A phenylalanine near the end of the target chain, next to an arginine, is the landmark of this binding site. The target is a Rhodotorula (S)-ureidoglycine aminohydrolase cupin domain-containing protein, and the binder is a helical minibinder of 63 residues.

Target sequence: MSTTQTIQITKAVASQPLIDGFPGGQLLDFAAFPSSSGPATAGVYRNLGNVPQFDVAGYPEDEFKYVIDGEMAVVQGGKEMVALAGDLVYIPKGAAFTVLPTVFTAVFFSARAPAFTKAPRFSAQL

Starting binder: GKFIPSEYDRSEMVFTLVMYAKVSADKAERLIDELGYNVDPNLSEDEKADQLFKLVVEEIKNQ

Computed backbone of the complex, before any changes:
């Protein structure tokens, strides 16, 4: 188990073996970081583009996404917004928007804990 | 009493509800909390979490 004082490098994040089983996507959280300001998690998310567009009624936490490949497309307030490789996206907690079925890979930093490291359990019950 | 899911299970429930059941995080958190009273106390912890999630989904579908 690593300590909080040891620098950790996750190499080749786009090539990491991601957890499958999330409808429309794959993800892996690398760690949830202890913080006096609240929880923070870093990970990678891949959107597969293989499910219909879907609405997010209120995002559960503040999150930054850095797109490393492909294009991330969302609609908010009737306006399509697209992030390409090299773009940084801020999704505020509570944001409502539609996710379009594009293909992308992004590194994310989210204000949540704990890190998701297991196959999803509850989505199968929808 | 009220069943309180683990931090991991609660976070996955909220993520799942927001992303796939078209509810806000605030609504999801509220339902998880409120319906914790309706969970069978004789179930295992995992069974309780599963029951809670089903109750929340049923409540969302009835609205």
């Amino acid at each position: 188990m690593s300590t909080t004082q040891t620098i950790q490098i996750t190499k080749a994040v786009a090539s990491q073996p991601l957890i499958d089983g999330f409808p429309g996507g794959q993800l892996l959280d690398f760690a949830a970081f202890p913080s006096s300001s609240g929880p923070a998690t870093a990970g990678v998310y891949r959107n597969l583009g293989n499910v219909p567009q879907f609405d997010v009624a209120g995002y559960p936490e503040d999150e930054f996404k850095y797109v490393i490949d492909g294009e991330m497309a969302v609609v908010q307030g009737g306006k399509e917004m697209v992030a390409l490789a090299g773009d940084l996206v801020y999704i505020p907690k509570g944001a409502a928007f539609t996710v379009l079925p594009t293909v992308f890979t992004a590194v994310f930093f989210s204000a949540r804990a704990p890190a998701f490291t297991k196959a999803p359990r509850f989505s199968a019950q929808l | 009493g009220k069943f309180i899911p683990s931090e991991y299970d609660r976070s996955e429930m909220v993520f799942t509800l927001v992303m796939y059941a078209k509810v806000s995080a605030d609504k999801a958190e509220r339902l998880i909390d409120e319906l914790g009273y309706n969970v069978d106390p004789n179930l295992s912890e995992d069974e309780k979490a599963d029951q809670l999630f089903k109750l929340v989904v049923e409540e969302i579908k009835n609205q």

The binder's first and third helices meet around that pair, target R121 and F122, and the first helix also reaches target F116, F22 and P60. All structures and binding effects described here come from prediction rather than measurement. Each round mutates the current lead, the best design so far.

Binder F15, in the first helix, rests against target F22, L27 and F116, while loop residue K22 grazes target D55 and A57. Is F15M/K22G a help, a hindrance, or neither?

A help, by prediction, and the pair is carried forward. M15 lies against target F22 and P60, G22 stays near target A57, and binder V57 gains target L126. A flexible methionine or a freer loop may improve the fit, but their effects cannot be separated.

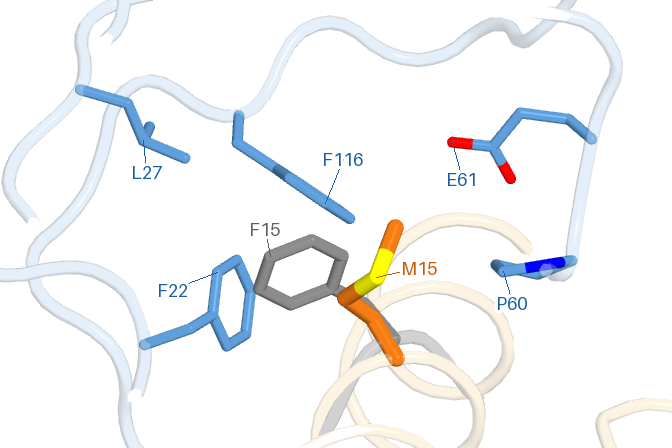
F15M beside target F22, L27, P60 and F116, with the old side chain gray, the new one orange and target residues blue. The close-ups each come from a single predicted structure, whose polar contacts are dashed; a bond that most other predictions lack is treated as absent in the text.

Binder V23, in the loop, brushes target A57, and D50, in the third helix, forms a salt bridge with target R121 and a hydrogen bond to Q125. Is binding worse or better with V23A/D50E?

Worse, as computed. E50 keeps the salt bridge but loses the hydrogen bond, and binder M15 and V57 lose their new contacts. Glutamate may be too long here, though V23A could also contribute.

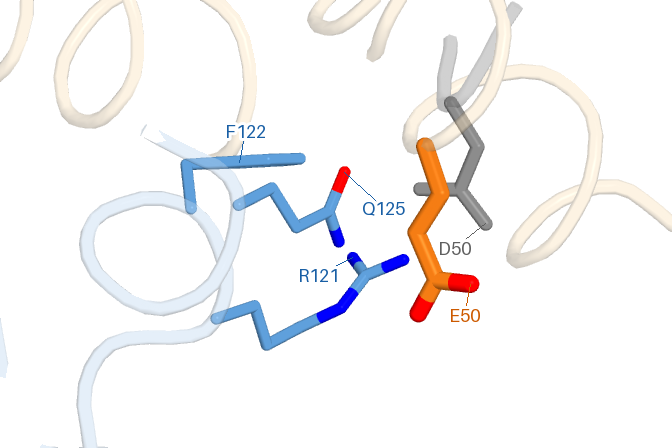
D50E with target R121, F122 and Q125.

Binder T16, in the first helix, sits against target S123. Does T16D improve recognition of the target?

No, predicted recognition worsens, even though D16 adds a hydrogen bond to the S123 backbone. Stripping water from a charged group in largely nonpolar surroundings may cost more than that bond returns.

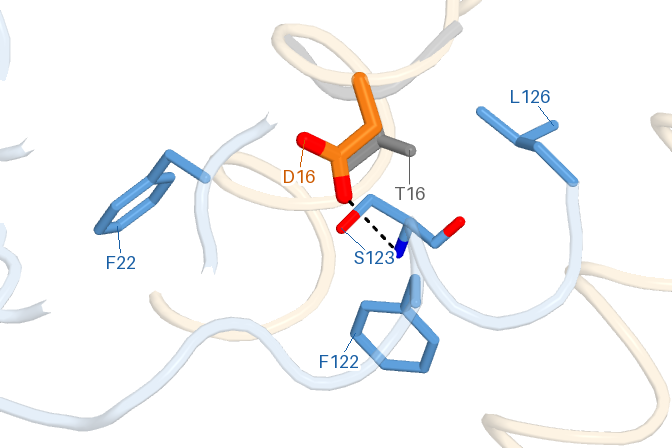
T16D among target F22, F122, S123 and L126.

Binder E7, early in the first helix, touches target P114, and F53, in the third, nestles against target F122, Q125 and L126. Would E7R/F53Y bind any differently from the current lead?

Yes, more weakly in the model. R7 only skims target A113 and P114. Y53 keeps F122 and hydrogen-bonds to the backbone of target S123 and A124, but leaves Q125 and L126, perhaps shifting to satisfy its hydroxyl. Either mutation could be responsible.

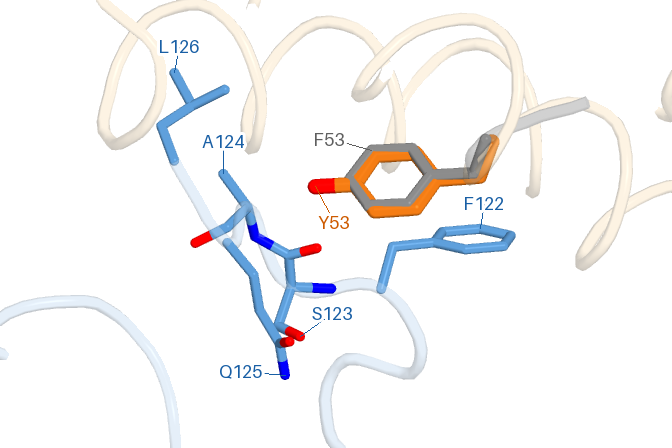
F53Y beside target residues F122 through L126.

What happens to binding if E7R alone replaces the binder glutamate that touches target P114?

Computed binding decreases. Again the arginine makes only glancing contact with target A113 and P114, so lost packing or the reversed charge may be the cause. E7R is unfavorable by itself, which leaves the effect of F53Y unsettled.

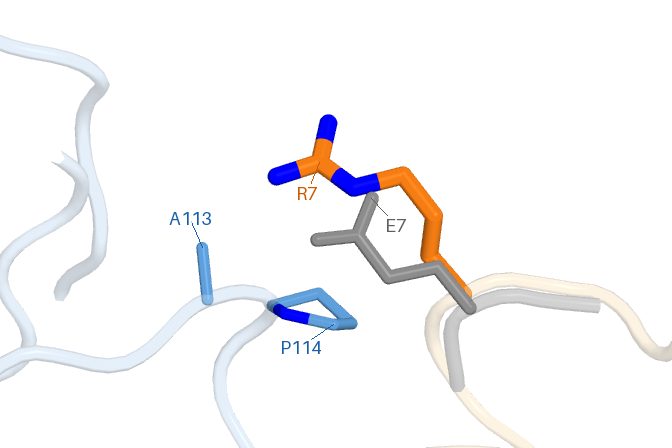
E7R near target A113 and P114.

Binder M13, in the first helix, leans on target F122, while D46, in the third, holds target R121 by a salt bridge and a backbone hydrogen bond. Suppose M13W/D46Y were introduced: what would happen to binding?

It is expected to weaken. W13 still meets F122, and Y46 keeps the backbone bond but cannot form the salt bridge. Despite new packing elsewhere, binder Y8 loses target F116 and its hydrogen bonds to T117 and K118. Added bulk and lost charge are both plausible causes.

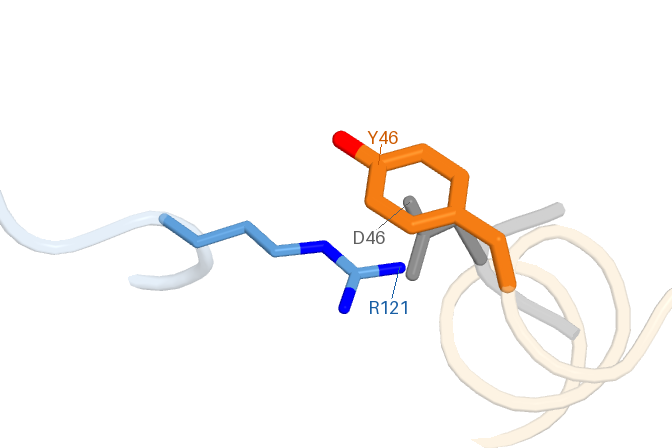
D46Y next to target R121.

Binder S11, in the first helix, contacts target F116. What is the verdict on S11T: help, hindrance or neither?

A predicted help, and it joins the current lead. T11 touches the same F116, so the contacts do not explain the gain, though the extra methyl group may fill space more snugly.

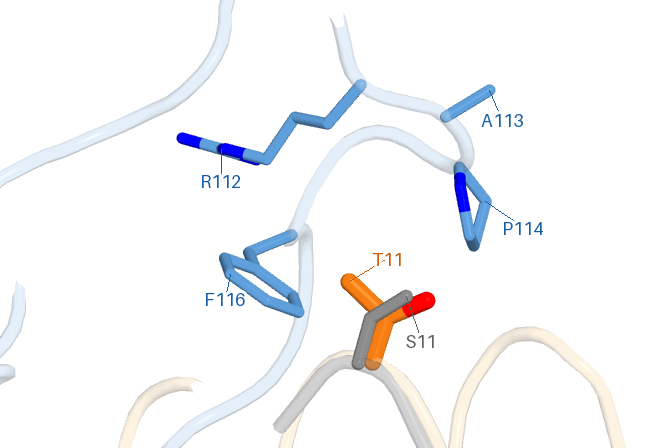
S11T with target R112, A113, P114 and F116.

Binder M13 still rests on target F122. Is binding worse or better with M13F?

Far worse, the prediction says. F13 also meets F122, and binder T11 even gains a hydrogen bond to the target A113 backbone, so the contacts offer no explanation. Both aromatic replacements appear in poorer designs, suggesting that this spot prefers a slender, flexible chain.

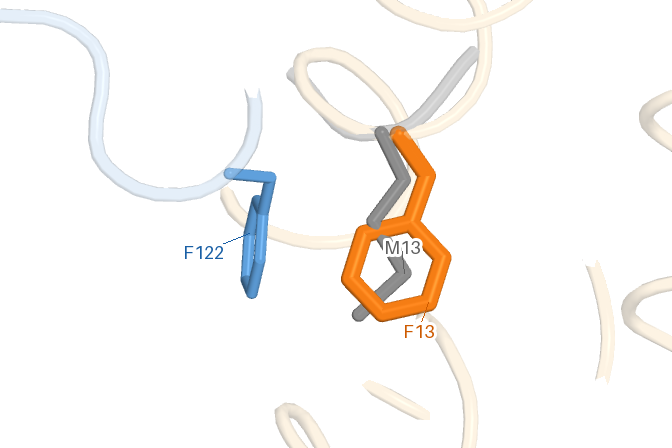
M13F beside target F122.

Binder D50 pairs with target R121 and hydrogen-bonds to Q125. Does D50I confer better recognition?

No, modelled recognition worsens. I50 lies against target F122 and Q125 but makes neither polar interaction, and contacts shift along the binder's first helix. Both replacements tried for D50 lose the Q125 bond, hinting that aspartate's reach matters along with its charge.

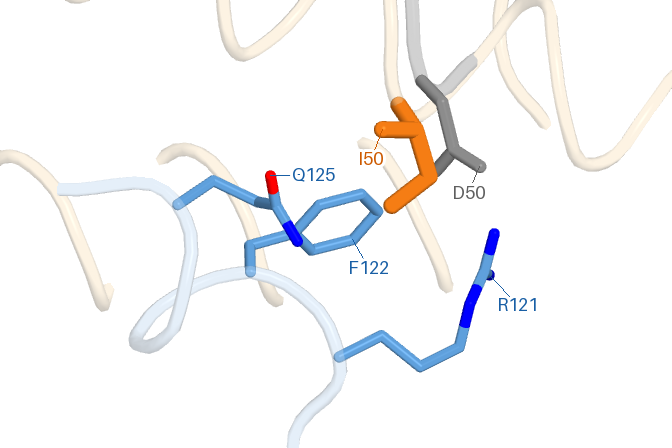
D50I with target R121, F122 and Q125.

Binder M15 touches target F22, P60 and F116, while A25, in the second helix, touches target P60 and shares a backbone hydrogen bond with G58. Would M15Y/A25G bind any differently from the current lead?

No, predicted binding is essentially the same, and the pair is not kept. Both positions lose P60 but retain their other partners, and binder V18 picks up P60. Gains and losses may cancel, and an aromatic ring at position 15 seems tolerable in this combination.

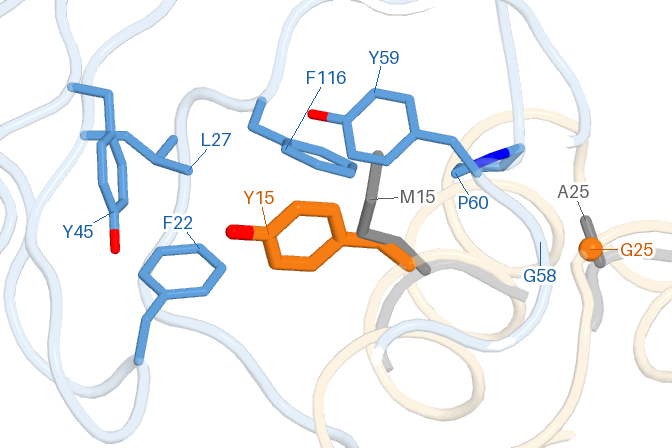
M15Y/A25G among target F22, G58, P60 and F116.

Binder E12, in the first helix, fits against target F116, P120, R121 and F122, hydrogen-bonding to the backbone of the last two. What happens to binding when E12K is introduced?

Predicted binding falls sharply, and the binder can no longer be placed reliably on the target. A carboxylate can accept hydrogen bonds from backbone NH groups, whereas lysine cannot, and its positive charge probably also repels R121.

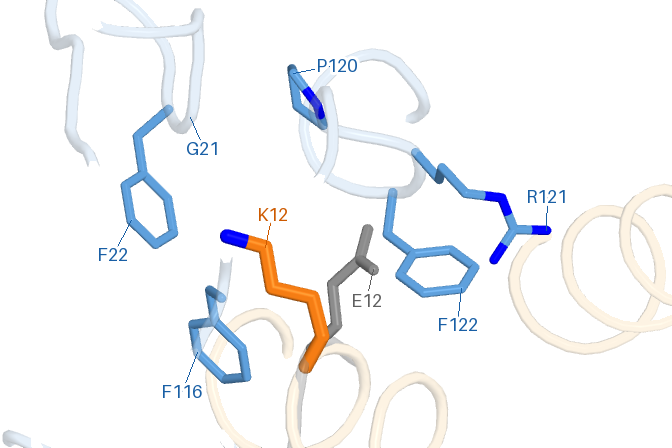
E12K with target F116, P120, R121 and F122.

Binder S24, in the loop before the second helix, lies against target A57. Suppose S24G were made: how would binding respond?

The model shows little change, and the current lead stays. G24 only brushes target A57 and G58, while binder M19 gains target Y59. The serine side chain seems to contribute little.

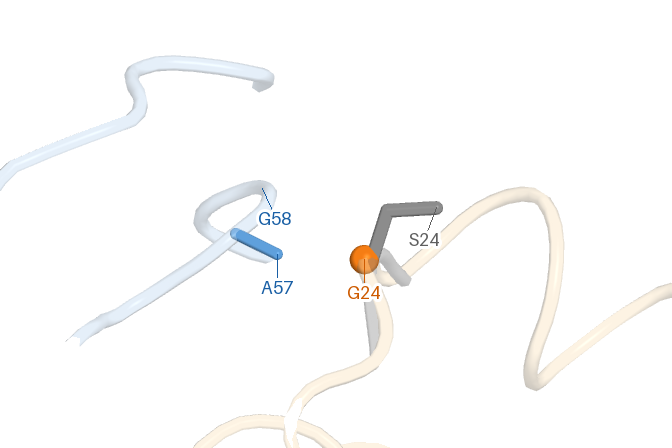
S24G near target A57 and G58.

Late in the first helix, binder M19 contacts target F22, P23 and F54. Binder Y20 contacts target F22, P23, S123 and L126 and hydrogen-bonds to the F22 backbone. Is M19Q/Y20F a help, a hindrance, or neither?

A large hindrance in the prediction, with no trustworthy bound arrangement to inspect. Glutamine brings a polar amide to a hydrophobic patch, and phenylalanine lacks tyrosine's hydrogen-bonding hydroxyl. Either or both could explain the drop.

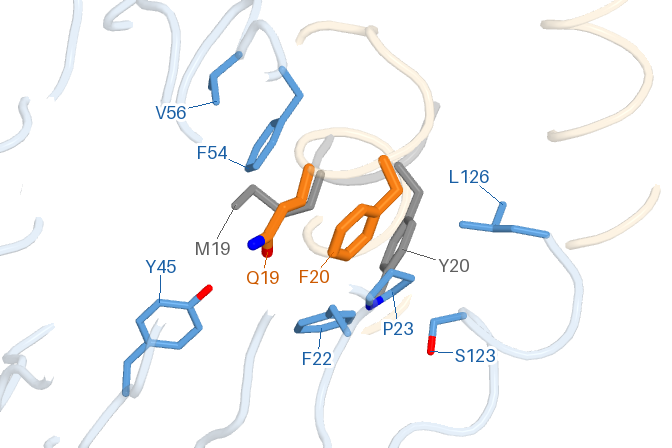
M19Q/Y20F among target F22, P23, F54, S123 and L126.

Binder V18, in the first helix, lightly touches target D55, V56, G58 and P60, while binder D46 pairs with target R121. Is binding worse or better with V18Q/D46Q?

Worse, as modelled. Q18 settles against P60 and gains a backbone hydrogen bond with G58, but Q46 hardly reaches R121, and binder E12 loses its packing there too. The looser hold on this arginine may outweigh the gains, although neither mutation is tested alone.

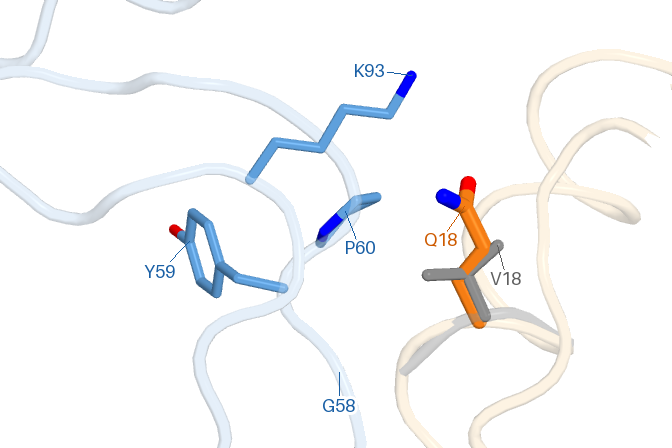
V18Q near target G58, Y59, P60 and K93, with the old binder laid onto the new pose.

Binder V14, in the first helix, grazes target P60, and binder Y20 spans target F22, P23, S123 and L126. Does V14A/Y20L improve recognition?

No, computed recognition worsens. A14 has no lasting target contact. L20 keeps its other partners but loses both packing and hydrogen bonding with F22, which binder M19 also leaves. That loss is a plausible cause, though V14A may share the blame.

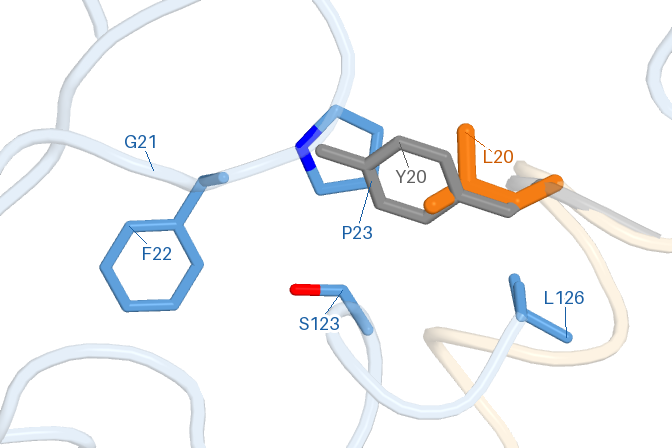
Y20L with target F22, P23, S123 and L126.

Binder Y8, in the first helix, lies against target P114, F116 and K118 and hydrogen-bonds to the backbone of T117 and K118. Binder A25 touches target P60 and bonds to the G58 backbone. Would Y8Q/A25G bind any differently from the current lead?

Yes, far more strongly by prediction, and both mutations are kept. Q8 meets target A115 and hydrogen-bonds to T117, while G25 keeps the G58 bond and gives up P60. Binder T11 trades target F116 for R112, A113 and A115. The slimmer glutamine may let the helix settle against this target loop, but neither mutation is isolated, so the credit belongs to the pair.

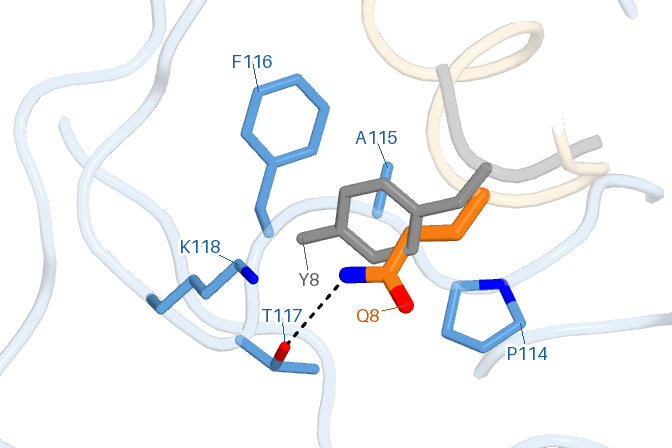
Y8Q beside target residues P114 through K118.

The best design overall carries Y8Q/S11T/F15M/K22G/A25G and is predicted to bind far better than the start, with a confidently modelled interface.

Final binder: GKFIPSEQDRTEMVMTLVMYAGVSGDKAERLIDELGYNVDPNLSEDEKADQLFKLVVEEIKNQ

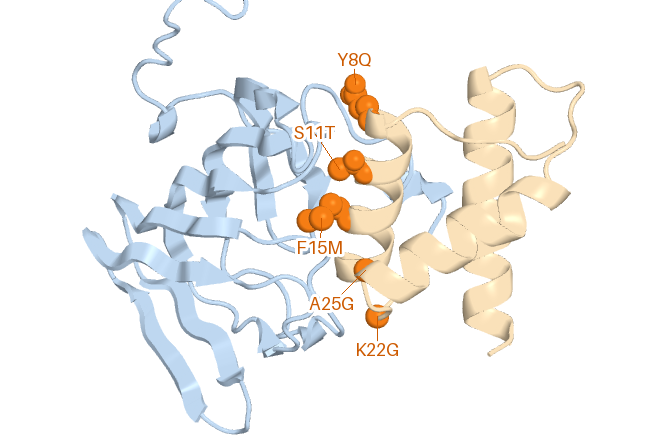
The final complex, with the target pale blue, the binder pale orange and side chains that differ from the start as orange spheres.

What does this target want from a binder?

The predictions favor acidic side chains around target R121 and nonpolar ones around F122. Binder E12 bonds to the backbone there, binder D9, D46 and D50 form salt bridges, and binder M13, A49 and F53 surround the phenylalanine. At target F22 and its neighbors, they favor hydrophobic binder M15 and M19 alongside Y20, which offers both a ring and a hydroxyl. Along target R112 to T117, they favor glutamine at binder position 8 and threonine at 11, while glycine is accommodated at 22, 24 and 25.

They argue most clearly against lysine at binder position 12 and phenylalanine at 13, and also against arginine at 7, aspartate at 16 and isoleucine at 50. Paired mutations suggest, less directly, avoiding a polar residue at 19, loss of the tyrosine at 20 or loss of the charge at 46.